Sequence variants of a minibinder against a DUF3846 domain-containing protein

Target, a DUF3846 domain-containing protein from Bacillaceae (possibly a single domain of it): MAKISALVLKPERDFAAKSVPSDPQGIQKFVGGSPIMTRLVDGIVVVSNESATENDPLNFTIFQRHNDHVHELGKLYGDAVFAAESDKGLTSLDKDQKQAVKEWFQFGRDRLLLNE

Starting minibinder, 76 residues: MSFGEGGFRVFAIILRHMREIDPEAYRRAAAIYEEFVRRALAAGLRRLSREDQRELMRLLNEEADVDLFFAPEPPQ

Folding the sequences together gives this model.
């Protein structure tokens, strides 16, 4: 499997742009266990350790805003790899997708600060 | 080895929460979502294309005032 351009995010760390293997065995090293894929939007997926639980460091929380209400959709524990997906499997994030991932977190910080 | 599939499906969860809060918007959003899924299945896809995911999220935002955001958990 060819390597793909991805964003790696560790708990409490900044994004790191990295070239990672696209196959599960290769990605296992980056997430620390059996990889599990969570499909997001805009063709973006996040890969994480299937065995990570609330006993592992929390990386981030996914929120939905609906009107003036905010709801927690889910939490991701441990290390995360953001990548794109096609019918052929994991593929490289393009510049727009990388920007979208970063904006989801920037937008979230702004919203949480305003709602404190 | 293969990738495991997460139990988290963003669009399904968005629609579920919407149904409880705003049933009118839910009905419109669900109809839109079902059409996108039907089109993808007819094209032999196992998931929505990137463009369809983007368009679906845009329509959900327009029709129901919904968006997503992520936040790292602050130390607390």

The site covered the target's strands and the loops and helices beside them. Binder strand 1 paired with target Thr61, Phe63 and Arg65, while binder helix 1 lay across target Leu40, Val41 and Leu73. The binder's N-terminal loop ran beside target Met37 and Arg39, and its helix 3 faced target Asp42.

Nothing was measured in the laboratory: the structures were computed, and each effect was judged from the modelled interface. Each step mutated the current lead, the best binder so far, beginning with the starting design.

1. Arg54Lys + Leu68Ser reduced predicted binding. Binder Arg54, in helix 3, had formed a salt bridge with target Asp42, and Leu68, in the binder's strand, had rested against target Val41 and Gln64. The variant could not be placed reliably on the target. Since lysine keeps the positive charge, losing the nonpolar leucine seemed the likelier cause, but the mutations were not separated.

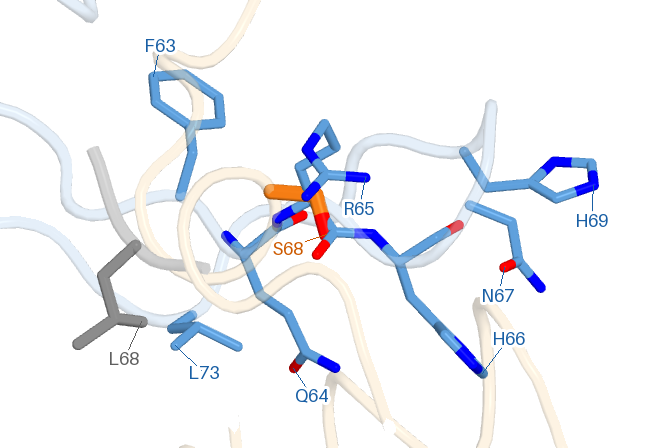
Leu68Ser, overlaid on the earlier pose near target Phe63, Gln64 and Leu73, with the old side chain gray, the new one orange and target residues blue. The close-ups each come from a single predicted structure, whose polar contacts are dashed; the text counts only contacts that most of the models share.

2. Glu73Asp left predicted binding essentially unchanged. In the binder's C-terminal loop, glutamate had touched target Leu58, whereas the shorter aspartate lay near the like charge of target Glu12. Binder Pro75 replaced Ala71 against target Leu112, suggesting an adaptable tail. The mutation was not kept.

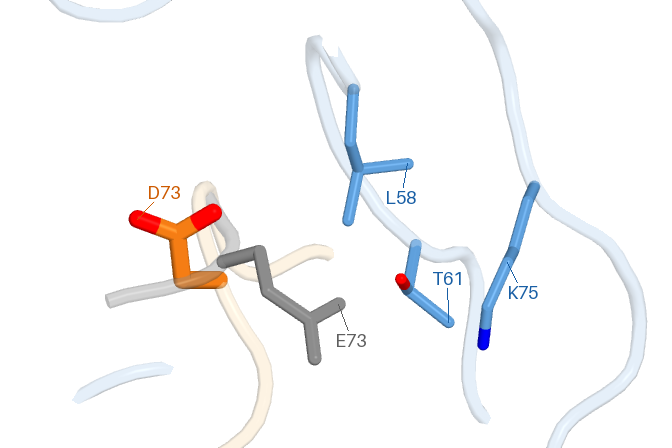
Glu73Asp with target Leu58, Thr61 and Lys75.

3. Ile14His was predicted to diminish binding. The isoleucine, in binder helix 1, had packed against target Gln64, and no dependable pose emerged for the variant. A flat, polar imidazole was probably a poor substitute for a branched hydrocarbon where the helix met the target.

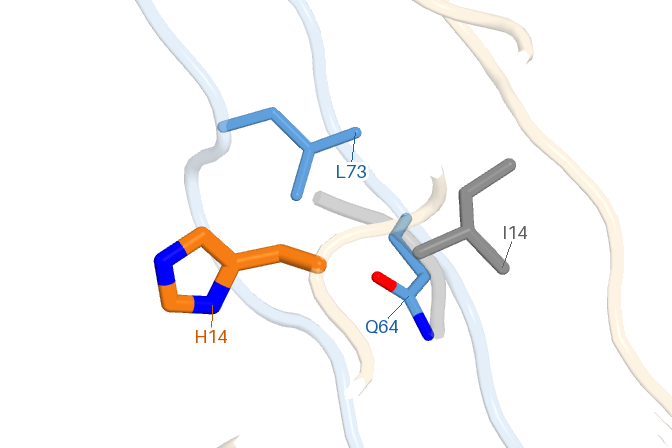
Ile14His, overlaid on the earlier pose beside target Gln64 and Leu73.

4. Phe70Tyr made little difference to predicted binding and was set aside. Either ring reached from the binder's strand into a hydrophobic pocket of target Leu40, Phe60, Ile62, Trp104 and Phe105. The backbone hydrogen bond to target Trp104 was lost, but the preserved aromatic packing apparently sufficed.

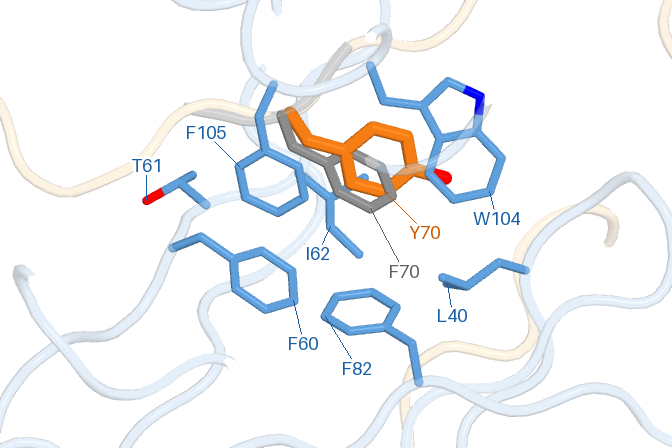
Phe70Tyr among target Leu40, Phe60, Ile62, Trp104 and Phe105.

5. With Gln53Leu + Asp65Asn, predicted binding was reduced. Binder Gln53, in helix 3, had hydrogen-bonded to the backbone of target Asp42 and Gly43. Binder Asp65, in the loop before the strand, had made a salt bridge with target Arg65 and a backbone hydrogen bond with target Asn67. Leucine lacks a polar side chain and asparagine lacks a charge, so either could have been responsible; the variant's pose was too uncertain to interpret.

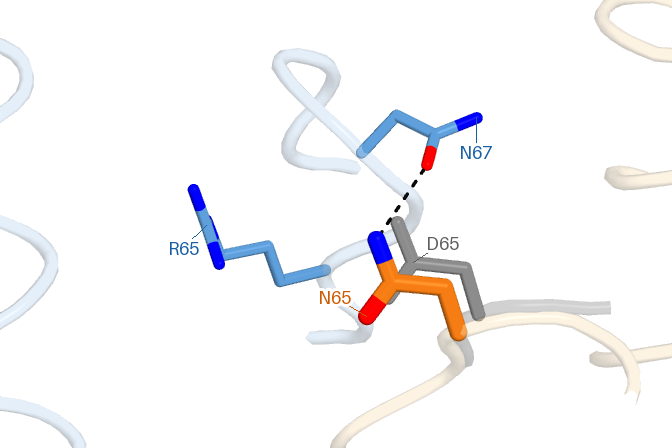
Asp65Asn with target Arg65 and Asn67.

6. Phe8Asn + Leu68Ile left predicted binding about the same, and the starting design remained the current lead. In the binder's N-terminal loop, residue 8 exchanged packing against target Thr38, Ile62 and Leu73 for a hydrogen bond to the backbone of target Leu40. Binder Ile68 only grazed target Val41, Phe63, Leu73 and Trp104, where leucine had lain against Val41 and Gln64. Both mutations may have been harmless, or their effects may have cancelled.

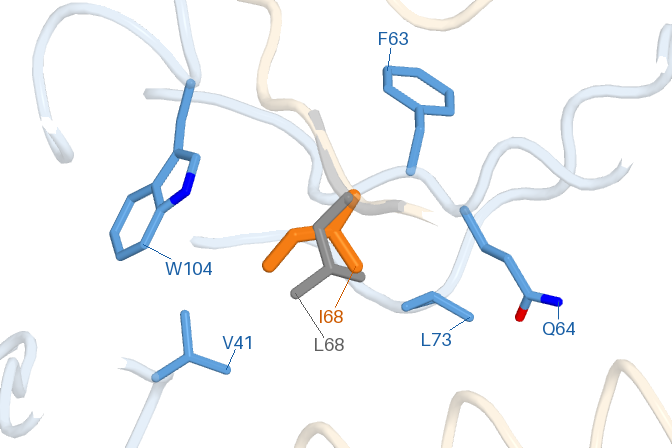
Leu68Ile with target Val41, Phe63, Gln64, Leu73 and Trp104.

7. Gly4Pro had no appreciable effect on predicted binding and was not retained. This binder loop residue kept its backbone hydrogen bond with target Met37 but lost the one with target Pro35, consistent with proline having no amide hydrogen to donate. That bond appeared dispensable.

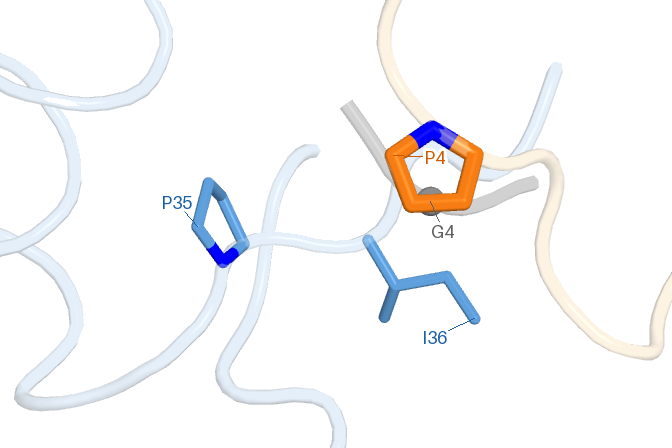
Gly4Pro beside target Pro35 and Ile36.

8. Met18Leu + Ala71Gly was predicted to boost binding greatly, and the variant became the current lead. In binder helix 1, Met18 had only brushed target Gln64 and His66, whereas Leu18 settled against His66. In the binder's strand, Gly71 kept the backbone pairing with target Thr61 but gave up alanine's contacts with target Phe63 and Leu112. Binder Asp65 also gained hydrogen bonds with target His66 and Asn67. A better seated helix or a more flexible strand end could explain the gain, but neither mutation was tested alone.

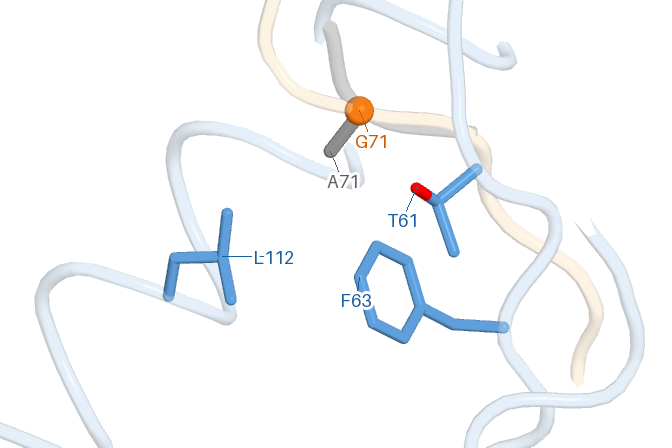
Ala71Gly with target Thr61, Phe63 and Leu112.

9. Arg9Asp greatly improved predicted binding and was carried forward. Binder Arg9, just before helix 1, had held its positive charge close to target Arg39. Aspartate made only slight contact with that residue, but binder Phe8 and Val10 now formed backbone hydrogen bonds with it. Relief of charge repulsion probably let the loop settle along the target strand, outweighing losses that included the salt bridge from binder Glu5 to target Arg39.

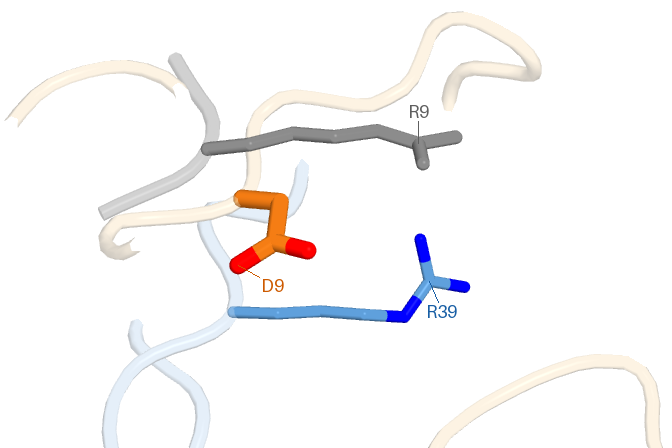
Arg9Asp beside target Arg39.

10. Leu18Gln + Asp65Trp sharply reduced predicted binding. Binder Gln18 stayed against target His66 and added hydrogen bonds to it and to target Gln64. Binder Trp65, however, merely skimmed target Arg65, His66 and Asn67, forfeiting aspartate's salt bridge and hydrogen bonds. The contacts pointed to the bulky, uncharged tryptophan, although a cost from glutamine could not be excluded.

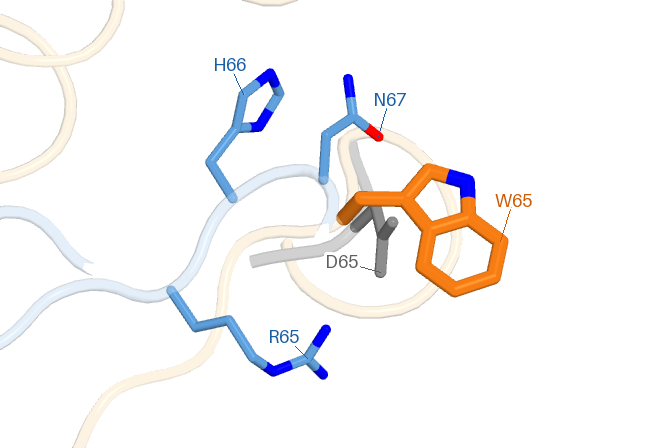
Asp65Trp with target Arg65, His66 and Asn67.

11. Arg50Tyr was predicted to diminish binding. From binder helix 3, arginine had formed salt bridges with target Asp42 and Asp94 and touched target Gln97. Tyrosine retained packing against target Asp42 and Gly43 and hydrogen-bonded to the backbone of target Glu85, but a neutral ring apparently could not replace a positive charge in this acidic patch. The salt bridge from binder Asp65 to target Arg65 also disappeared.

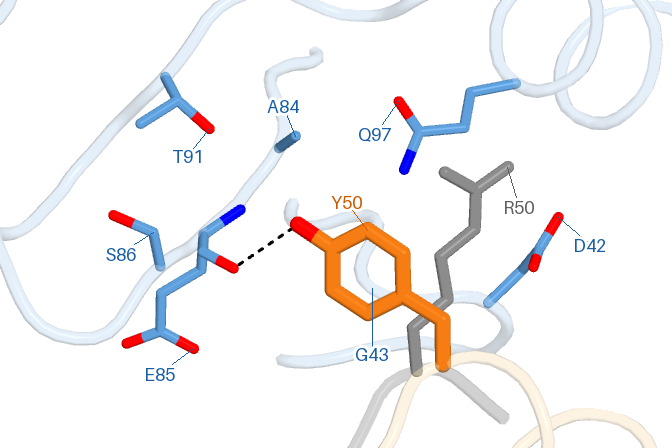
Arg50Tyr with target Asp42, Gly43, Glu85 and Gln97.

12. After Ile13Met, predicted binding was essentially unchanged, and the current lead stood. Both side chains reached from binder helix 1 to target Leu73, suggesting that this hydrophobic contact accepted either a branched or a linear partner.

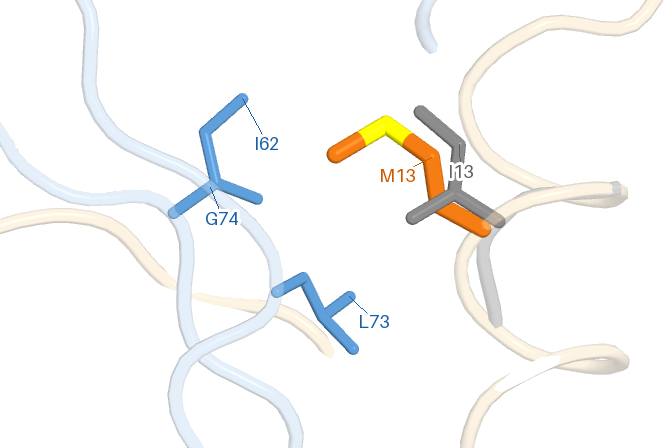
Ile13Met with target Ile62, Leu73 and Gly74.

13. Met1Tyr + Arg50Tyr greatly reduced predicted binding. Binder Tyr50 again lacked the salt bridges to target Asp42 and Asp94. At the binder's N-terminus, methionine had lain against target Pro24, Gln25, Gln28 and Pro35, whereas tyrosine met target Asp23 and Pro24. Because Arg50Tyr alone had cost less in the same lead, Met1Tyr probably added to the loss, perhaps because a rigid ring followed this surface less well than a flexible chain.

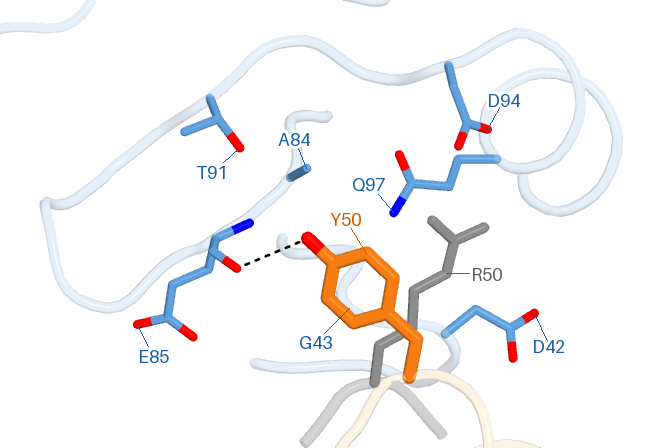
Arg50Tyr with target Asp42, Glu85, Asp94 and Gln97.

14. His17Trp left predicted binding much as it was and was not adopted. Both rings lay against target Leu73 from binder helix 1. There seemed to be room for the larger indole, but it found no additional partner.

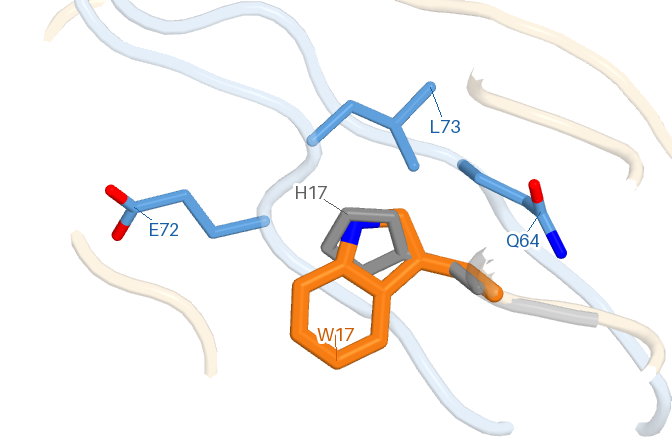
His17Trp with target Gln64, Glu72 and Leu73.

15. Phe8Asn improved predicted binding and entered the current lead. Like phenylalanine, binder Asn8 touched target Thr38 and shared a backbone hydrogen bond with target Arg39, so local contacts did not explain the gain. Farther away, binder Arg47 gained packing against target Ser86 and Asp87, and binder Glu73 against target Gln106. The same mutation had brought no benefit in step 6, possibly because Leu68Ile offset it, or because Phe8 then still reached target Ile62, a contact lost with Arg9Asp.

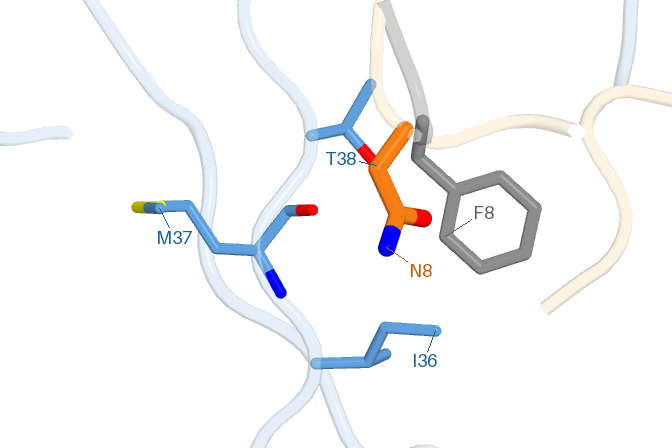
Phe8Asn with target Ile36, Met37 and Thr38.

16. Gln53Val was predicted to diminish binding severely. In binder helix 3, valine preserved the contact with target Val41 but could not make glutamine's hydrogen bonds to the backbone of target Asp42 and Gly43. Binder Arg47 also lost its salt bridge with target Glu85. The long, polar glutamine probably anchored the helix to this target loop, a reading consistent with the leucine variant in step 5.

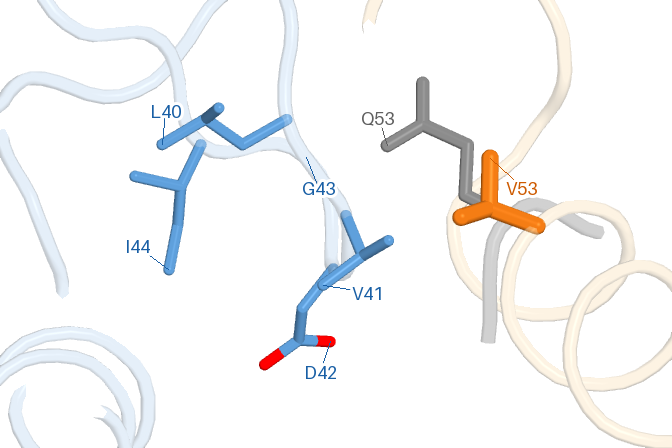
Gln53Val with target Val41, Asp42 and Gly43.

The best design was that of step 15, which carried Phe8Asn + Arg9Asp + Met18Leu + Ala71Gly. Its interface was modelled with confidence, and its predicted binding was far better than that of the starting design.

Final sequence: MSFGEGGNDVFAIILRHLREIDPEAYRRAAAIYEEFVRRALAAGLRRLSREDQRELMRLLNEEADVDLFFGPEPPQ

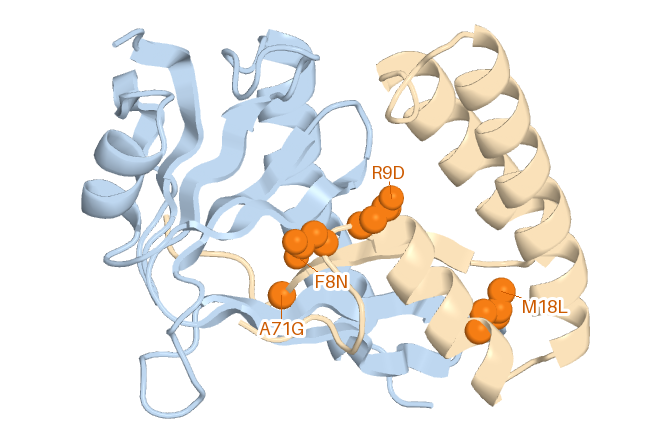
The whole final complex, with the target pale blue, the binder pale orange and side chains that differ from the start as orange spheres.

Against this target, the predictions favored a binder strand paired with target Thr61, Phe63 and Arg65, with phenylalanine or tyrosine at binder position 70 filling the hydrophobic pocket. Along binder helix 1, they favored isoleucine at 14 and accepted isoleucine or methionine at 13 and histidine or tryptophan at 17. Binder Leu18 and Gly71 were favored as a pair. Beside target Arg39, the preference was for aspartate at binder position 9 and, in that setting, asparagine at 8. Around target Asp42, it was for a positive side chain at binder position 50 and a hydrogen-bonding glutamine at 53.

The predictions argued against giving the binder a positive charge at 9, histidine at 14, a neutral ring at 50 or a nonpolar side chain at 53. On the weaker evidence of paired mutations, they also discouraged tyrosine at 1, serine at 68 and loss of the negative charge at 65, which faced target Arg65.